The target is NusB, a bacterial protein involved in transcription antitermination. The site is a largely helical surface bordered by loops, where aromatic side chains lie beside charged and polar ones.

Target sequence: MTDKSTSTHANPSKNRTPRHRAREFALQGLYQWLLNNEDATTVVNNIRGAHGFDKADAEHFTHLLYGAIKDCQALRDSFAPLVDRGVSELSPIEHGVLLIGAYELKNNLEIPYRVVINEAVELTKSFGGIDGHKYVNGVLDKLAGRIRPDEVDADKKR

The starting design is a helical minibinder of 66 residues: MDRESIFEELLRLLMERFGLSPGQAFKVAMDFRERHGISFREFMRALRGDDEAIIELAREDIRRLQ

Predicted starting complex, target first:
Amino acid sequence: MTDKSTSTHANPSKNRTPRHRAREFALQGLYQWLLNNEDATTVVNNIRGAHGFDKADAEHFTHLLYGAIKDCQALRDSFAPLVDRGVSELSPIEHGVLLIGAYELKNNLEIPYRVVINEAVELTKSFGGIDGHKYVNGVLDKLAGRIRPDEVDADKKR
Amino acid sequence: MDRESIFEELLRLLMERFGLSPGQAFKVAMDFRERHGISFREFMRALRGDDEAIIELAREDIRRLQ
């Protein structure tokens, strides 16, 4: 029996990988942390109990959330010159996405910089405003050129 | 903020209608999408339109918070 009445999406287009799911949960944790400044361990443990967490890459989630919280000020300092306003004026969603993207650019050299940026854009499409993904893309593209100049130069040469 | 997203509006509606904290609202939105297969946009619009079926599903999910 086909039940089209339960979905407004005729195309179930959202095939989230375990690592993309990990980034979504990391954003959830950063959102909570930015707003309440709770202990990182408390935030991590709460999210590990979330519905559907078993489908996520738990190791990458833990890596991102603990890492971004630990390195938060350094990450902010890295992209602050590249945003059009004070970091404190960013929405918690934009702020969290930039923290994740900056963290992966700096610490996950095995992930190509284009992949880091594309994943941040996808987070922003899911959680941010209609123009937010363009903004996030612009900031992280500039940041990638500063953090990974050889990779970016080789990519843009071709 | 002039750039309130669909998701941010959803969170605000969840907080207002059900008395949730921002973190609880985020969790409910994520769980609802995963459990029921309904997008954030669909959920937001259903809450704005007082869709009784969606509201009841949300109330059930909220009871699972604690």

All structures and effects described here come from computer prediction, and none has been confirmed by experiment.

At the start, the binder's helix 2 makes most of the contacts, running from the target's Tyr31 and Leu35 past Phe127 to Arg16, Arg21 and Lys55. Helices 1 and 3 and an N-terminal loop add to the interface. Each mutant carries one change to the binder and is compared with the incumbent, the best design so far.

Compare the E34Y mutant with the incumbent: which is predicted to bind more tightly? The incumbent. Glu34, on binder helix 2, forms salt bridges with the target's Arg16, Arg21 and Lys55. Tyrosine lies against the target's His51, Gly52 and Lys55, and binder Arg35 gains a hydrogen bond to that histidine. These contacts apparently cannot replace a negative charge among positive neighbours.

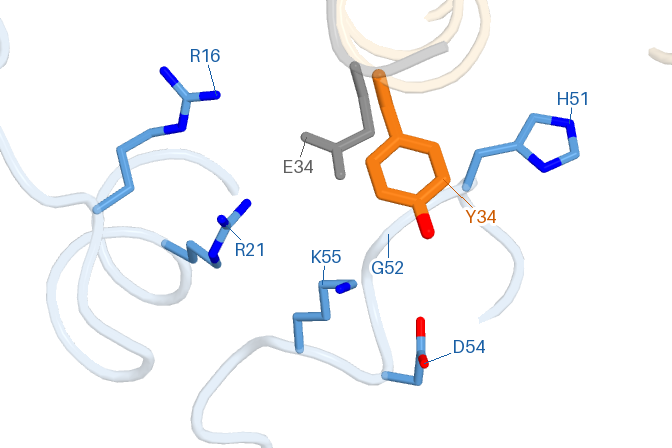
E34Y near the target's Arg16, Arg21, His51 and Lys55, with the old side chain in gray, the new one in orange and target residues in blue. Dashes in these pictures mark polar contacts in a single prediction; the description keeps to bonds found in a majority of the models.

Is predicted binding worse or better with F26T? Worse. Phe26, on helix 2, rests against the target's Leu27, Gln28, Tyr31 and Phe127. The small, polar threonine reaches only the target's Gln28 and Gln32, and the binder shifts, gaining contacts near its N-terminus while losing others along helix 2. A large ring probably fills this mostly nonpolar surface better.

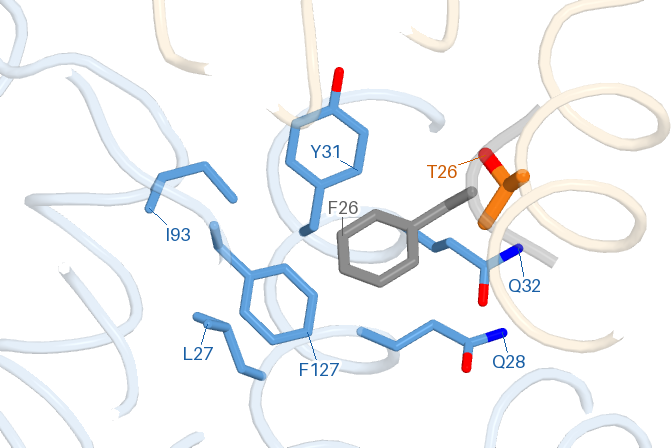
F26T with the target's Leu27, Gln28, Tyr31, Gln32 and Phe127.

Consider D31K. Does it raise, lower or preserve modelled binding? It lowers it. Aspartate and lysine at this helix 2 position both touch the target's His51, so the contacts do not explain the drop. One possibility is that a positive charge is unwelcome near the basic residues on this side of the site.

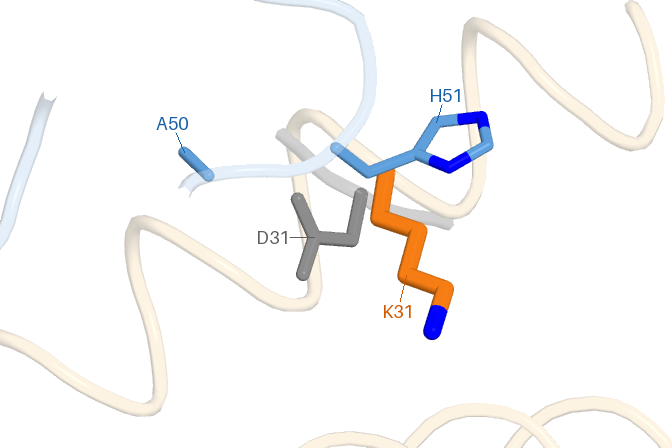
D31K beside the target's Ala50 and His51.

Does S5V weaken predicted binding? No, it looks about the same, and the incumbent stays. Ser5, in the binder's N-terminal loop, hydrogen-bonds to the backbone of the target's Phe127 and touches Gly128. Valine has no hydroxyl for that bond but settles against the target's Gly129 and Ile130, which seems a fair exchange.

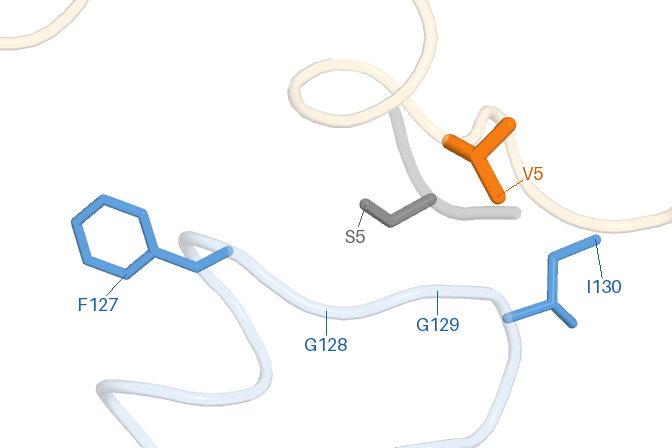
S5V along the target's Phe127, Gly128, Gly129 and Ile130.

Which should bind more tightly in the model, the M30L mutant or the incumbent? The incumbent, by a wide margin. Met30, in the middle of helix 2, fits against the target's Glu24, Phe25 and Phe127, whereas leucine keeps only Phe127. The binder moves, and its Glu34 loses the target's His51 and Lys55. Leucine is also hydrophobic, but its shorter, branched shape probably cannot follow the surface as methionine does.

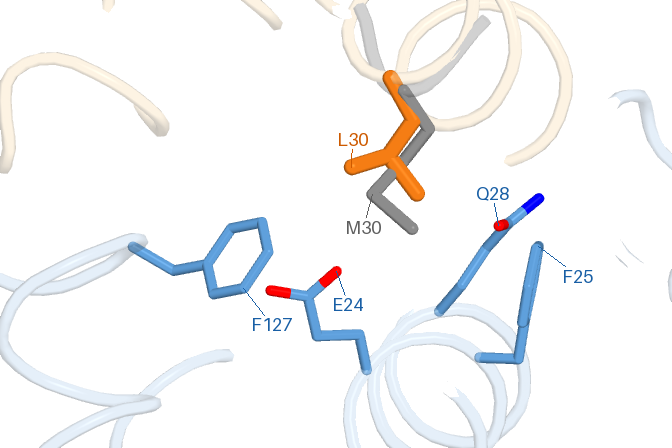
M30L among the target's Glu24, Phe25, Gln28 and Phe127.

Is computed binding worse or better with R33I? Worse. Arg33, on helix 2, forms a salt bridge with the target's Glu24, although it also lies near the like-charged Arg16. Isoleucine touches the target's Asn11 instead, and the binder repositions, with its Phe26 and Met30 both losing contacts. The salt bridge seems to be worth more than any repulsion costs.

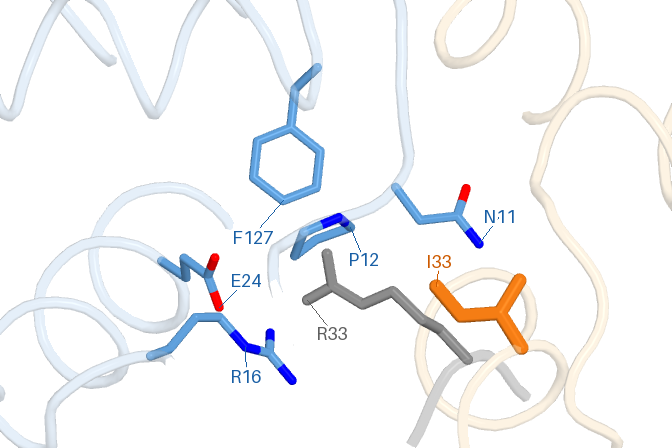
R33I with the target's Asn11, Arg16 and Glu24.

Consider E42T. Is it expected to raise, lower or preserve binding? It lowers it sharply. Neither side chain at this helix 3 position has a lasting contact with the target, yet binder Met30 loses the target's Glu24 and binder Glu34 loses Lys55. The effect looks indirect, perhaps because threonine suits a helix less well than glutamate does.

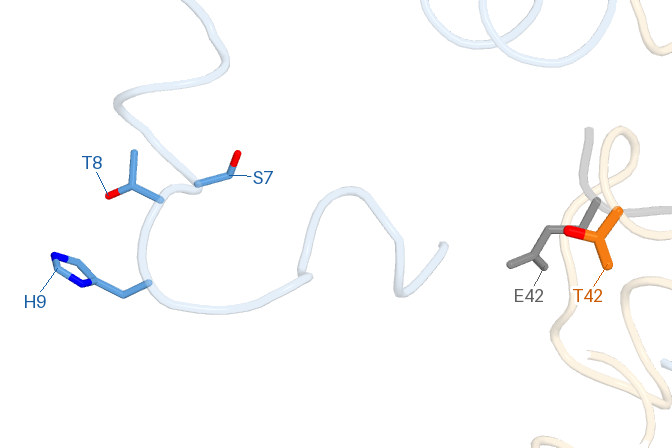
E42T with the target's Ser7, Thr8 and His9.

Does E8Q weaken binding in the prediction? No, it strengthens it, and this mutant becomes the incumbent. On helix 1, Glu8 only grazes the target's Ser91, and Gln8 only grazes Gly129. Binder Leu11 also eases away from the target's Tyr31. Removing a negative charge at the rim while keeping a similar shape may help, but the contacts offer no clear explanation.

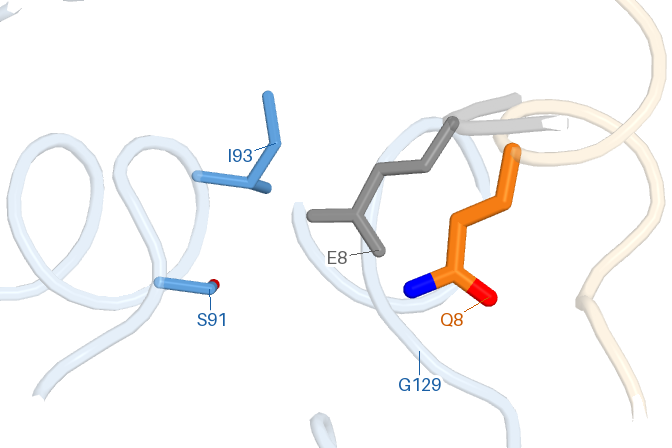
E8Q near the target's Ser91, Ile93 and Gly129.

Compare the F40P mutant with the incumbent, which now carries E8Q: which has the stronger predicted binding? The incumbent, by far. Phe40, on helix 3, leans on the target's Phe127. Proline makes no persistent contact, and the salt bridge from binder Glu34 to the target's Lys55 disappears. Losing the aromatic contact is a likely cause, though proline may also disturb the helix.

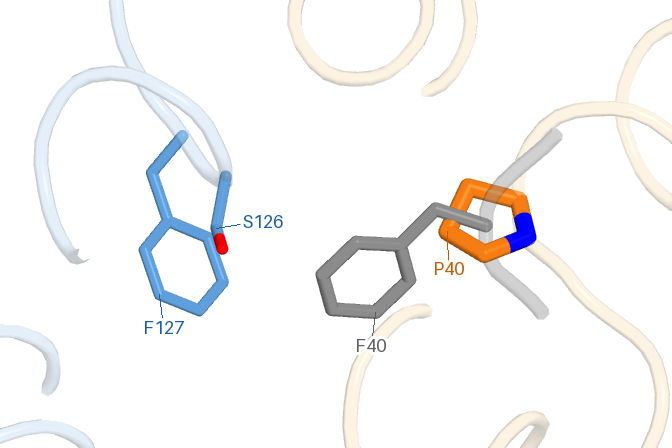
F40P beside the target's Ser126 and Phe127.

With Gln8 in place, is modelled binding worse or better with E34Y? Worse. This time the tyrosine hydrogen-bonds to the target's Arg21 and lies against it, Phe25, His51 and Gly52. The glutamate's salt bridges to the target's Arg16, Arg21 and Lys55 are still forfeited, which again suggests that charge matters more here than added surface.

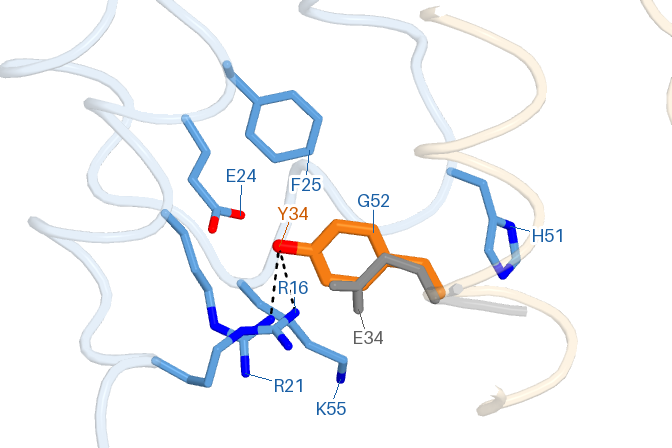
E34Y in the Gln8 design, with the target's Arg16, Arg21, Phe25, His51 and Lys55.

Consider K27P. Does it raise, lower or preserve computed binding? It roughly preserves it, so the change is not kept. Lys27, on helix 2, just brushes the target's Gln28 and Ala50. Proline sits against the target's Gln28 and Gln32, and the backbone of binder Gly23 gains a hydrogen bond to the latter. Binder Glu34, however, loses the target's Lys55 and approaches the like-charged Glu24. These gains and losses may cancel.

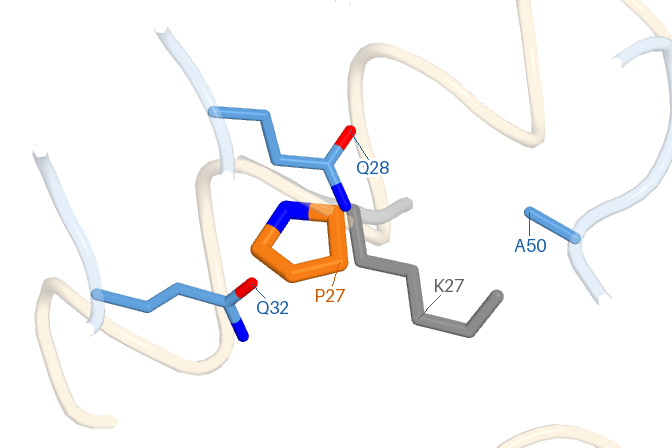
K27P with the target's Gln28, Gln32 and Ala50.

Is E34M predicted to weaken binding? Yes, greatly. Methionine gives up the salt bridges and only skims the target's Arg21, His51 and Gly52. Farther away, binder Ser5 loses its hold on the target's loop at Gly128 and Gly129. Like tyrosine, methionine has no charge to offer the basic patch, and it makes less contact in compensation.

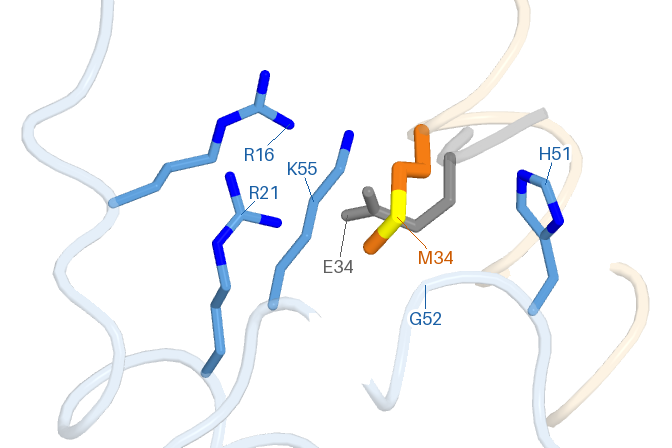
E34M with the target's Arg16, Arg21, His51, Gly52 and Lys55.

Between the F26Y mutant and the incumbent, which is expected to bind more tightly? The incumbent. Both rings touch the target's Gln28, Tyr31, Ile93 and Phe127, but in the mutant, binder Met30 loses the target's Glu24. The added hydroxyl finds no hydrogen-bond partner on the target and may fit poorly in these nonpolar surroundings. With the threonine result, this suggests that position 26 needs both bulk and hydrophobicity.

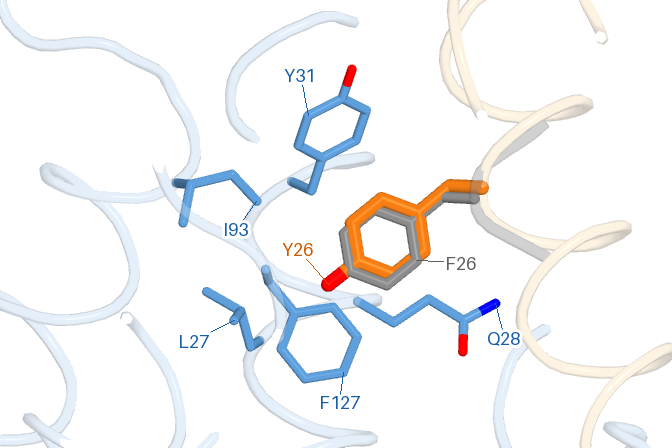
F26Y among the target's Gln28, Tyr31, Ile93 and Phe127.

Is predicted binding worse or better with L11A? Much worse. Leu11, on helix 1, makes only glancing contact with the target's Tyr31, and alanine has no stable contact. Binder Glu34 also loses the target's Lys55. So little direct contact hardly explains so large a drop, and leucine may instead be supporting the binder's own fold.

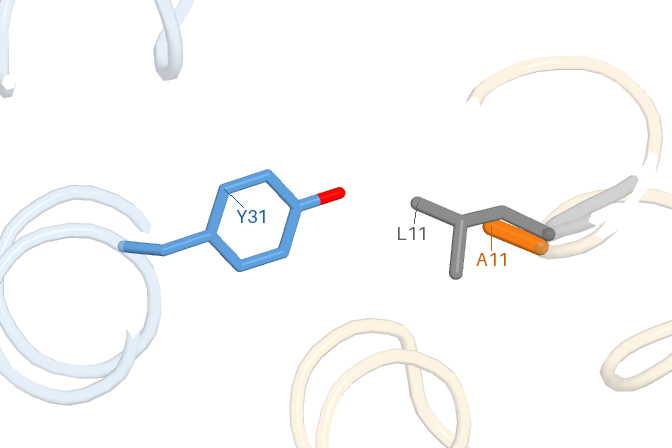
L11A near the target's Tyr31.

Consider R33D. In the model, does it raise, lower or preserve binding? It lowers it steeply. Arg33 touches the target's Arg16 and pairs with Glu24, while aspartate holds on to neither. The binder shifts, and its Met30 leaves the target's Phe25. Isoleucine removed the same salt bridge, but aspartate may add repulsion from the target's Glu24.

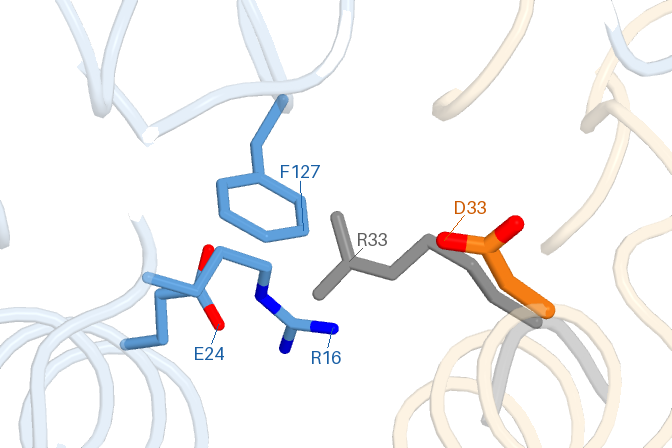
R33D with the target's Arg16, Glu24 and Phe127.

Does G23V weaken modelled binding? No, it strengthens it, and the mutant becomes the incumbent, carrying E8Q/G23V. Gly23, early in helix 2, has no side chain and scarcely meets the target's Tyr31 and Gln32. Valine nestles against both and reaches the target's Leu35. It probably fills an empty space and buries nonpolar surface, with the other contacts left intact.

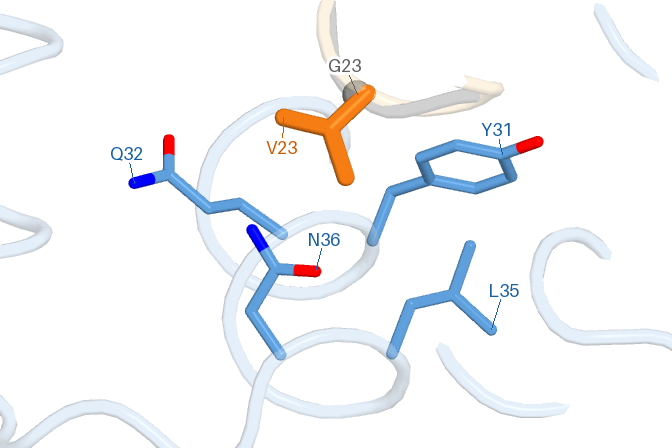
G23V with the target's Tyr31, Gln32, Leu35 and Asn36.

Compare the F7Y mutant with this incumbent: which is computed to bind more tightly? The incumbent, by a large margin. Phe7, on helix 1, lies against the target's Phe127. Tyrosine adds the target's Gln28, Tyr31 and Ile93, plus a backbone hydrogen bond to Phe127. But the binder shifts, its Ser5 changes partners, and its Pro22 leaves the target's Tyr31. The hydroxyl may force a poorer overall fit, despite the extra contacts.

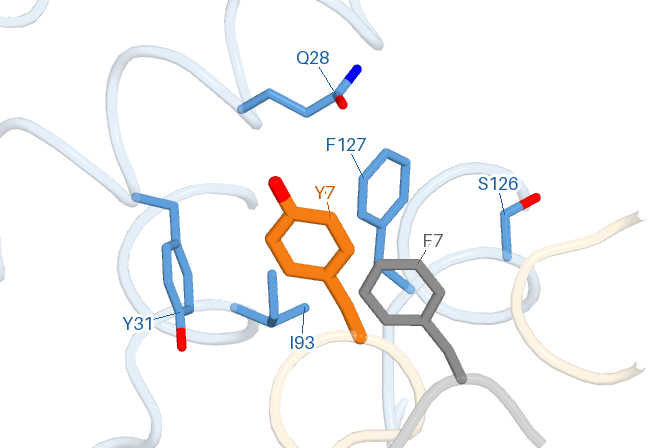
F7Y among the target's Gln28, Tyr31, Ile93 and Phe127.

Is expected binding worse or better with L11I? Neither; it is essentially unchanged, and leucine stays. Isoleucine gives up the faint contact with the target's Tyr31, just as alanine did, but without the penalty. This supports the idea that position 11 needs hydrophobic bulk within the binder more than contact with the target.

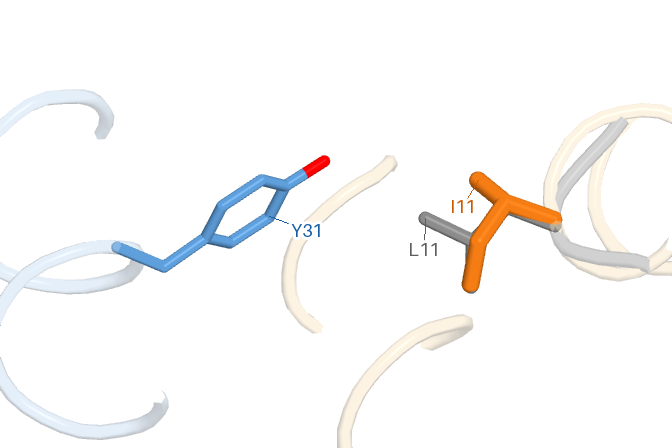
L11I near the target's Tyr31.

Consider M30R. Does it raise, lower or preserve predicted binding? It lowers it. Met30 now touches the target's Glu24, Phe25, Gln28 and Phe127. Arginine keeps Phe25 and hydrogen-bonds to the target's Gln28 and the backbone of His51, but loses Glu24 and Phe127. Binder Glu34 also parts from the target's Lys55. Leucine is nonpolar and arginine is long and flexible, but this spot seems to need those qualities together.

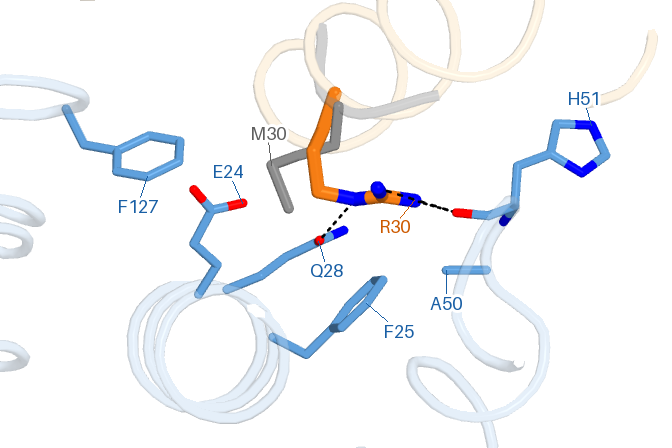
M30R with the target's Glu24, Phe25, Gln28, His51 and Phe127.

The best design overall is E8Q/G23V. It is predicted to bind far better than the starting design, and its interface is modelled with confidence.

Final sequence: MDRESIFQELLRLLMERFGLSPVQAFKVAMDFRERHGISFREFMRALRGDDEAIIELAREDIRRLQ

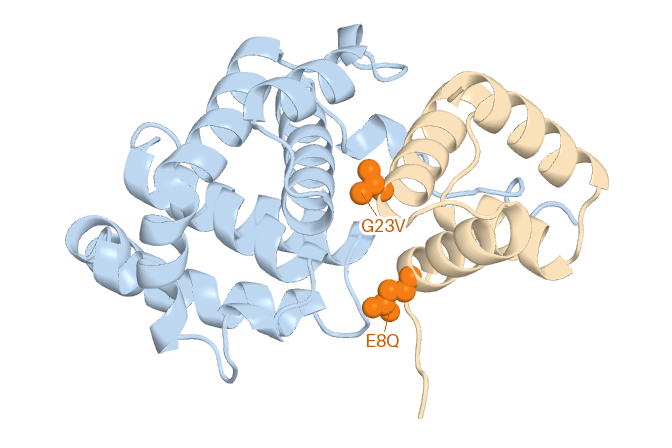
The whole final complex, with the target in pale blue, the binder in pale orange and the side chains changed by E8Q/G23V as orange spheres.

For this target, the predictions favor a nonpolar centre around its Phe127, supplied by the binder's Phe7, Phe26, Met30 and Phe40. Plain phenylalanine is preferred to tyrosine at positions 7 and 26, and a long, unbranched, nonpolar side chain suits position 30. A compact hydrophobic residue such as valine at position 23 extends the interface over the target's Tyr31, Gln32 and Leu35.

At the charged end, they favor binder Glu34 facing the target's Arg16, Arg21 and Lys55, binder Arg33 pairing with the target's Glu24, and aspartate over lysine at position 31. On the rim, neutral glutamine is preferred to glutamate at position 8, while positions 5 and 27 tolerate the substitutions tried.

The predictions argue against neutralizing or reversing the paired charges, shrinking the central hydrophobic side chains or adding polar groups to them. They also favor keeping a bulky hydrophobic residue at position 11 and glutamate rather than threonine at position 42, even though these positions make little or no contact with the target.